# Nanobody mutants against flagellar protein FlaF

The target is flagellar protein FlaF from Hyphomicrobiales.

Target sequence: MQHGHNAYASAARTNQSVVSPRELEASLLIKAAARLQSIADEWATRERELDDALGYNRKLWTLLVSAVVAEDNLLPIGIKTNIISLANFIFNQTFKIAASPTPQSLAVLIGINREIAAGLRNR

Starting nanobody, numbered sequentially along the chain: QLQLVESGGGLVQAGGSLRLSCTASGSSGTMGWFRQGPGKEREFVAVIFWILDSYYYVDSVKGRFTISRDNAKNTLYLQMNSLKSEDTAVYYCAAAPGLLLEKGYWGKGTRVTVSS

Computed backbone of the complex, before any changes:
Amino acid sequence: MQHGHNAYASAARTNQSVVSPRELEASLLIKAAARLQSIADEWATRERELDDALGYNRKLWTLLVSAVVAEDNLLPIGIKTNIISLANFIFNQTFKIAASPTPQSLAVLIGINREIAAGLRNR
Amino acid sequence: QLQLVESGGGLVQAGGSLRLSCTASGSSGTMGWFRQGPGKEREFVAVIFWILDSYYYVDSVKGRFTISRDNAKNTLYLQMNSLKSEDTAVYYCAAAPGLLLEKGYWGKGTRVTVSS
């Protein structure tokens, strides 16, 4: 039995009649953070999942950077600059964690994901 | 910069099927479908995040609609089965380099009418 194909199962839980892409995209950041948090909480048994979880989070941030660097993106320059700066930090921190993994080192990635997700949901 | 051309809309009886196509002029990290029914606000239908190899659907179409992509043709598809009158709408393709799909590029739309 395949454990649910996560894409549509996630949509089913988070959806309402007015689901926006911003709400969906925010939920991806929250899920990535939640996986990292679970790995940190259960380090002895789940550390082996760390590379995959870090990779997923890095890919997600790559998608976010791709959106804000696009010439046609109309976001305010201050928001673009902040996201680019955070992405650089995320990428550097991901590299450091991979080189010397500890459960405590995940906290900053988790926190930044949660803050950005809240920002995407802000009307 | 990025151009999107939808096709495949038309008139179909309830219970029937249609496949929508959207051809993009270049690469994108995220593509999706939205729709706007008569007198309704535009709503999300389905999205695929290419680099994440993941896809999502609004609840009302789950199990009936399937989003997919043909990389060789740079084309996004929406296979719509078991169509209902409530699926009557103009369907729009959207694409973005990454997240923030609503801030990306939009096609002109293709009309789908589901008759009883």
């Amino acid at each position: 039995m395949q454990h649910g194909h996560n894409a549509y199962a996630s949509a089913a839980r988070t959806n309402q009649s007015v689901v926006s892409p911003r709400e969906l995209e925010a939920s991806l950041l929250i899920k990535a953070a939640a996986r990292l948090q679970s790995i940190a909480d259960e380090w002895a048994t789940r550390e082996r999942e760390l590379d995959d979880a870090l990779g997923y989070n890095r890919k997600l941030w790559t998608l976010l950077v791709s959106a804000v660097v696009a010439e046609d993106n109309l976001l305010p320059i201050g928001i673009k600059t902040n996201i680019i700066s955070l992405a650089n930090f995320i990428f550097n921190q991901t590299f450091k964690i991979a080189a010397s993994p500890t459960p405590q080192s995940l906290a900053v990635l988790i926190g930044i994901n949660r803050e950005i997700a809240a920002g995407l949901r802000n009307r | 910069q990025l151009q999107l051309v939808e096709s495949g809309g038309g008139l179909v009886q309830a219970g029937g099927s249609l496949r929508l196509s959207c051809t993009a002029s270049g690469s994108s990290g995220t593509m999706g479908w939205f729709r706007q029914g008569p007198g309704k606000e535009r709503e999300f239908v389905a999205v695929i995040f290419w680099i994440l190899d993941s896809y999502y659907y609004v609840d009302s179409v789950k199990g009936r609609f399937t989003i997919s992509r043909d990389n060789a043709k740079n084309t996004l598809y929406l296979q719509m089965n078991s169509l209902k009158s409530e699926d009557t709408a103009v369907y729009y393709c959207a694409a973005a380099p990454g997240l923030l799909l609503e801030k990306g590029y939009w096609g002109k739309g293709t009309r789908v009418t589901v008759s009883s």

All structures and binding effects described here are computed rather than measured.

## 1. T30->L/Y56->M/G98->F

Binder Y56 rests against target A11, L24 and L28, while T30 grazes target L63 and G98 skims L63, S66 and A67. For binding to the target, the three edits are predicted to be detrimental. The mutant has no reliable pose, so lost aromatic packing cannot be distinguished from crowding near L63.

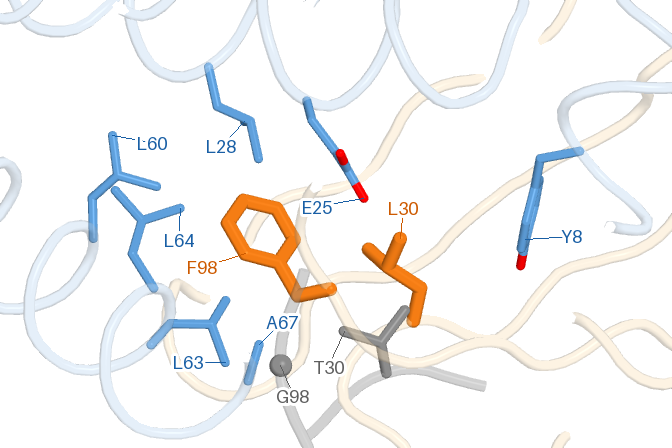
G98->F and T30->L near target L60, L63, L64 and A67, with old side chains gray, new ones orange and target residues blue. Here and below, any dashes link polar atoms that lie close in one sampled model; the text follows the consensus of the predictions, so the two can differ.

## 2. L99->G

Binder L99, in CDR3, contacts target E25, L60, L63 and L64 and shares a backbone hydrogen bond with L63. Applied to this binder, L99->G is predicted to be detrimental for binding. No dependable complex emerges. Glycine probably leaves the target's leucine patch uncovered and loosens the loop.

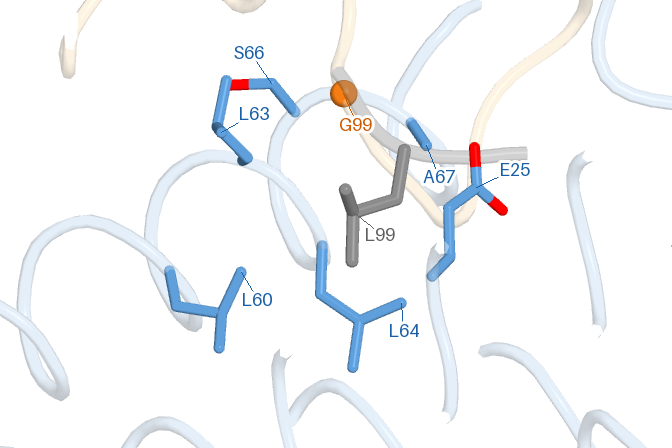
L99->G laid onto the parent pose, near target E25, L60, L63 and L64.

## 3. G29->A/F49->L/Y56->F

Binder G29 grazes target L63, F49 meets L24, E25, L28 and L63, and Y56 meets A11, L24 and L28. Predicted binding deteriorates versus the parent sequence. The mutant's placement is uncertain. Trimming two side chains over the same helix may weaken packing, but no edit is isolated.

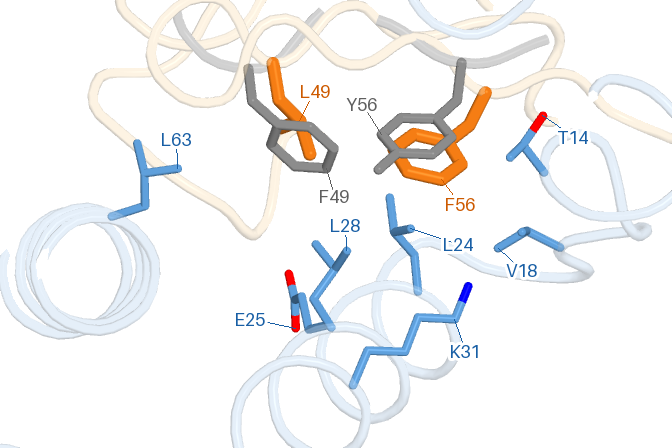
Y56->F and F49->L near target L24, E25, L28 and K31.

## 4. Y56->F/P97->H/L99->I

Binder Y56 contacts target A11, L24 and L28, P97 rests on S66, and L99 covers E25, L60, L63 and L64. For binding, this combination is computed to be detrimental. Without a trustworthy pose, contacts cannot show which edit is responsible.

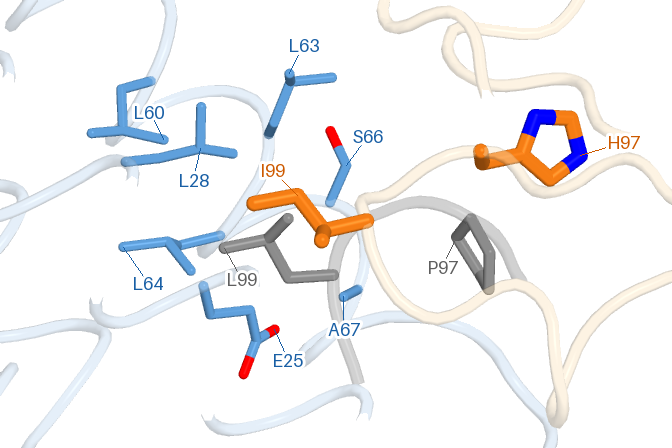
L99->I and P97->H near target L60, L63, L64 and S66.

## 5. Y56->H/P97->I/Y105->N

Binder Y105 packs against and hydrogen-bonds to target D72, while Y56 meets A11, L24 and L28 and P97 meets S66. Applied together, these edits are predicted to impair binding. The pose is unresolved, although replacing two tyrosines with smaller polar residues plausibly costs contact surface.

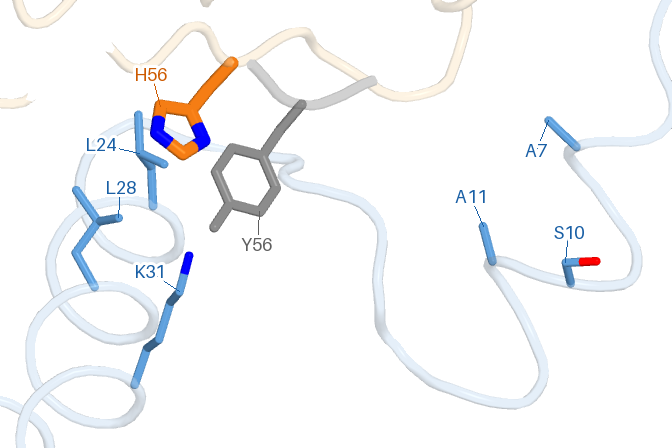
Y56->H near target A11, L24, L28 and K31.

## 6. G29->D/I51->L/K103->M

Binder G29, in CDR1, grazes target L63, and I51, in CDR2, contacts K59 and L63. Binder K103 has no consistent partner. Predicted binding improves greatly over the parent sequence, and all three edits are carried forward.

D29 now packs against target L63, and L51 reaches T62 as well as K59 and L63, while M103 makes no stable contact. Elsewhere, binder L100 gains target L64 and E102 forms a salt bridge with R123, although F49 loses E25 and L99 loses L60. Fuller coverage of the helix around L63 may explain the gain, which belongs to the edits as a group.

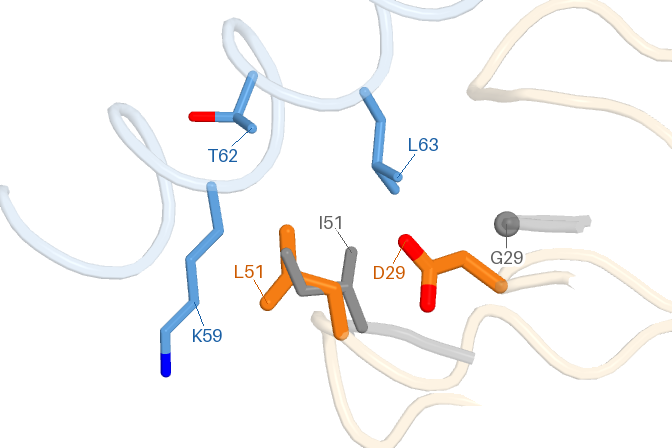
I51->L and G29->D near target K59, T62 and L63.

## 7. D29->T

Binder D29 lies against target L63. For binding, D29->T is predicted to be strongly detrimental. The mutant cannot be placed reliably. Aspartate may support a loop shape that branched threonine does not, since the leucine contact alone hardly explains a preference for an acid.

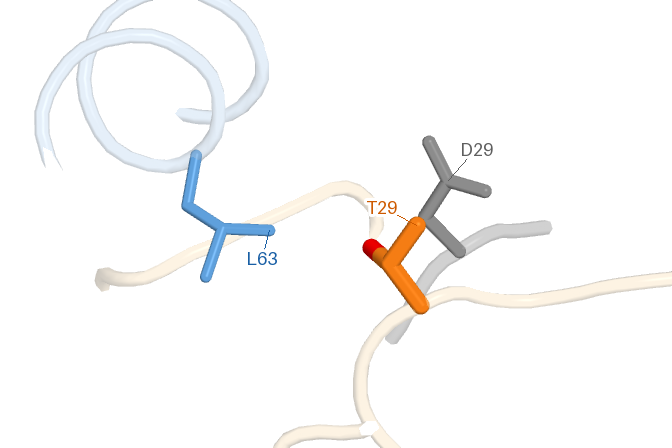
D29->T beside target L63.

## 8. L51->V/S54->G/G98->R

Binder L51 contacts target K59, T62 and L63, S54 has no regular partner, and G98 skims L63, S66 and A67. Applied to this binder, the edits are expected to harm binding severely. No credible pose results. Valine's shorter reach, glycine's flexibility and arginine's bulk could each contribute.

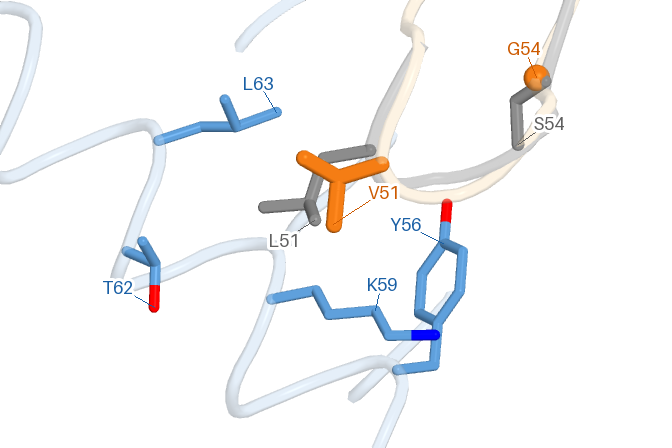
L51->V and S54->G laid onto the parent pose, near target Y56, K59, T62 and L63.

## 9. Y56->L/L99->I/L100->K

Binder Y56 covers target L24 and L28, L99 covers L63 and L64, and L100 meets E25, L64, A67 and L120. Computed binding deteriorates sharply versus the parent sequence. The geometry is uncertain. A lysine charge on a largely nonpolar patch is one possible cause, inseparable here from the other edits.

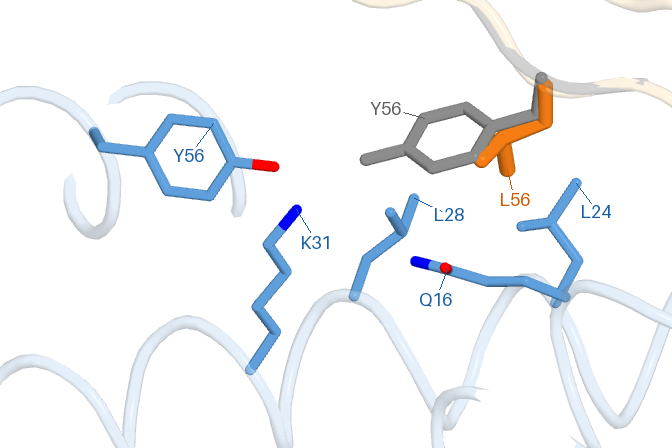
Y56->L laid onto the parent pose, near target Q16, L24, L28 and K31.

## 10. E102->F

Binder E102 forms a salt bridge with target R123. For binding, E102->F is modelled as strongly detrimental. No convincing complex is obtained. Phenylalanine cannot pair charges with arginine, which suggests that an acid suits this edge of the site.

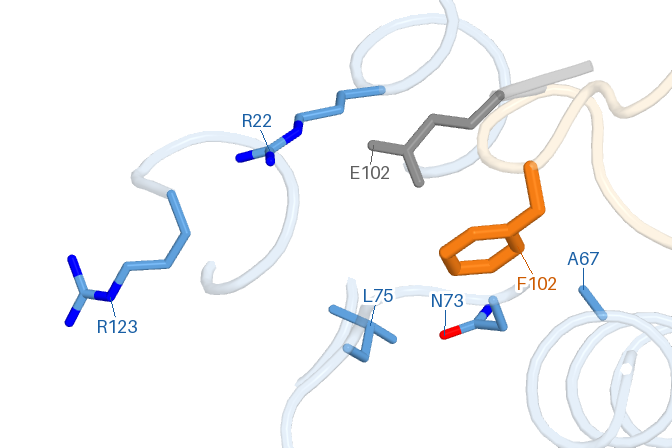
E102->F near target R22, N73, L75 and R123.

## 11. S54->E

Binder S54, in CDR2, has no persistent contact with the target. Applied to this binder, S54->E is predicted to be beneficial for binding, and it joins the parent sequence.

E54 forms a salt bridge with target K31 and both packs against and hydrogen-bonds to target Y56. Binder D53 also pairs with target R13, binder Y56 hydrogen-bonds to K31, and binder K62 meets N15. The longer, charged glutamate apparently reaches polar partners that serine cannot.

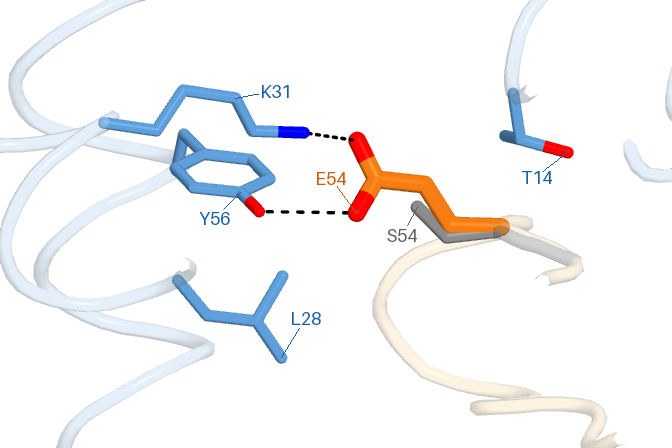
S54->E with the old binder laid onto the new pose, near target T14, L28, K31 and Y56.

## 12. L100->Y

Binder L100 sits among target E25, L64, A67 and L120. With tyrosine there, predicted binding falls far below that of the parent sequence.

Y100 contacts target E25 and R123, with a hydrogen bond from its backbone to E25, but no longer packs into the nonpolar patch. The pose moves, and binder D53, Y56 and K62 lose their links to target R13, K31 and N15. The ring is probably too large for the space leucine fills.

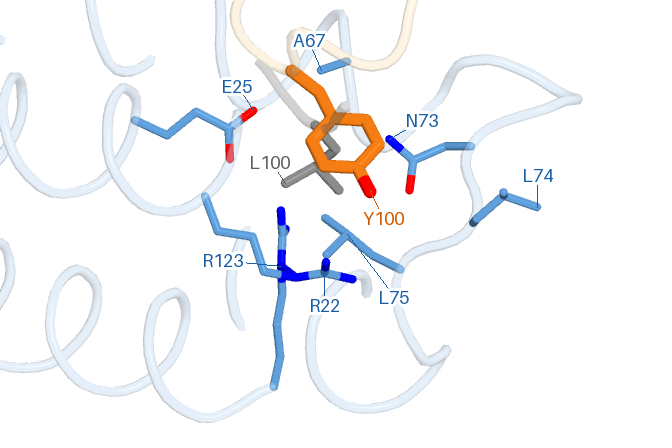
L100->Y near target R22, E25, A67 and R123.

## 13. Y56->L

Binder Y56 spans target T14, Q16, V18, L24 and L28 and hydrogen-bonds to K31. For binding, Y56->L alone is predicted to be strongly detrimental.

L56 retains only target L28. The nanobody repositions, with its F44 leaving target V18 and P21 for L24 and its D53 losing R13. Hydrophobicity alone seems insufficient, as leucine lacks both the broad ring and the hydroxyl.

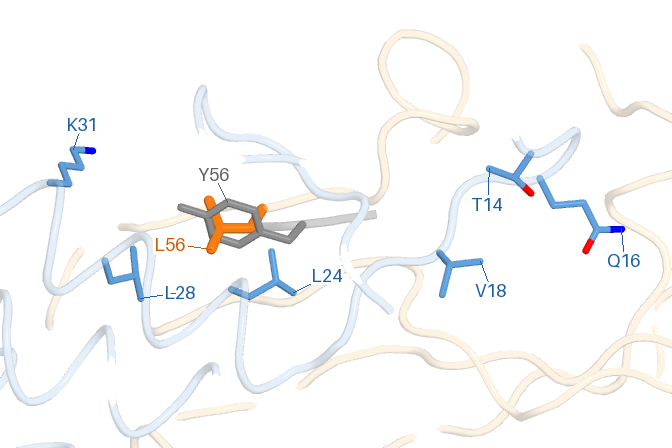
Y56->L near target T14, Q16, V18, L24, L28 and K31.

## 14. L101->N

Binder L101 contacts target P21, L24 and E25, and its backbone hydrogen-bonds to E25. Applied to this binder, L101->N is expected to weaken binding greatly.

N101 only brushes target R22, E25, A67 and N73. In the altered pose, binder Y56 loses target Q16 and V18, and D53 loses R13. Leucine's nonpolar packing likely holds the CDR3 backbone against E25, a role that polar asparagine fills poorly.

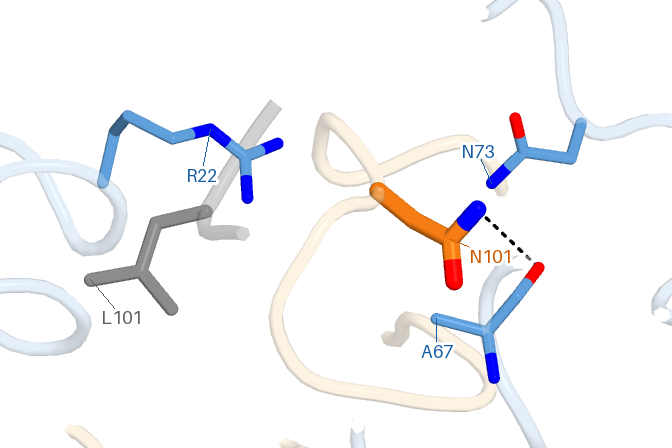
L101->N with the old binder laid onto the new pose, near target R22, A67 and N73.

## 15. F49->Y

Binder F49 rests on target L24 and L28. With tyrosine there, predicted binding improves over the parent sequence, and the edit is kept.

Y49 preserves both leucine contacts and adds packing and a hydrogen bond with target E25. The hydroxyl probably supplies a polar partner without sacrificing the ring's fit. This appears to outweigh the loss of contacts from binder D53, Y56 and K62 to target R13, Q16 and N15, respectively.

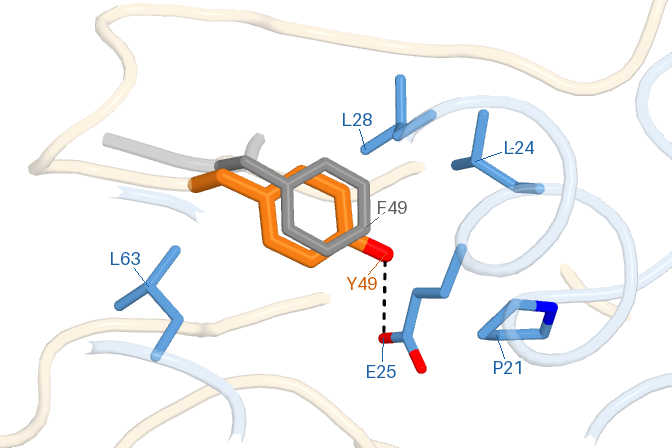
F49->Y near target P21, L24, E25, L28 and L63.

## 16. G98->D

Binder G98 lightly touches target L63, S66 and A67. For binding, G98->D is computed to be strongly detrimental.

D98 packs against S66 and A67, but the nanobody is displaced. Its F34 and F44 lose target P21, and F44 also loses V18, although E54 gains L28 and L100 gains L75. A side chain this close to the helix may lever the framework off the target.

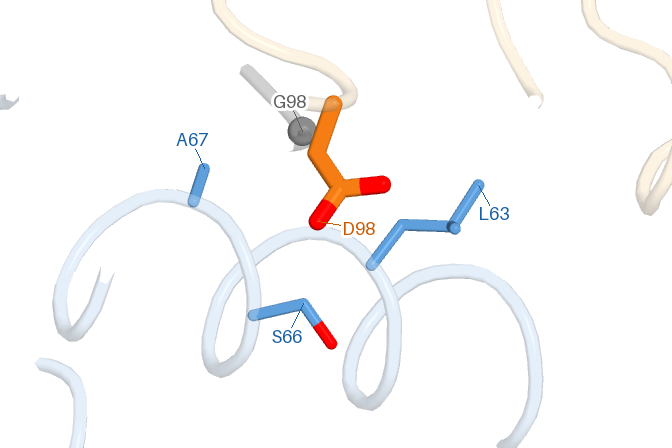
G98->D near target L63, S66 and A67.

## Final design and target preferences

The best design carries G29->D/F49->Y/I51->L/S54->E/K103->M. It is predicted to bind far better than the start, with a confidently modelled interface.

Final sequence: QLQLVESGGGLVQAGGSLRLSCTASGSSDTMGWFRQGPGKEREFVAVIYWLLDEYYYVDSVKGRFTISRDNAKNTLYLQMNSLKSEDTAVYYCAAAPGLLLEMGYWGKGTRVTVSS

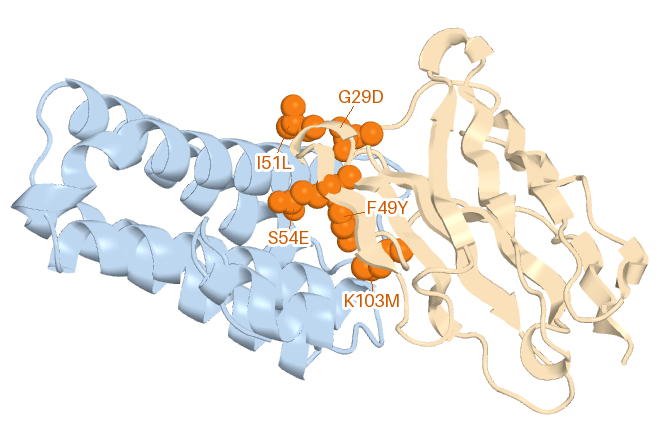
The final complex, with the target pale blue, the binder pale orange and side chains that differ from the start as orange spheres.

The predictions favor a hydrophobic core over the target's helical leucines. Binder Y49 and Y56 lay aromatic rings on target L24 and L28, while binder L51, L52, L99 and L100 cover the helix around L63 and L64. Binder L101, F34 and F44 enclose target P21.

They also favor well-matched polar groups. Target E25 accepts hydrogen bonds from binder Y49 and the backbone of L100 and L101, binder E54 engages target K31 and Y56, and binder Y105 bonds to D72. Binder D29 is preferred to threonine and E102 to phenylalanine, although the final contacts explain neither preference well.

The predictions disfavor glycine at binder position 99, tyrosine at 100, asparagine at 101 and loss of the ring at 56. Position 98 appears best left as glycine, since extra local contact is of little use when it displaces the rest of the interface.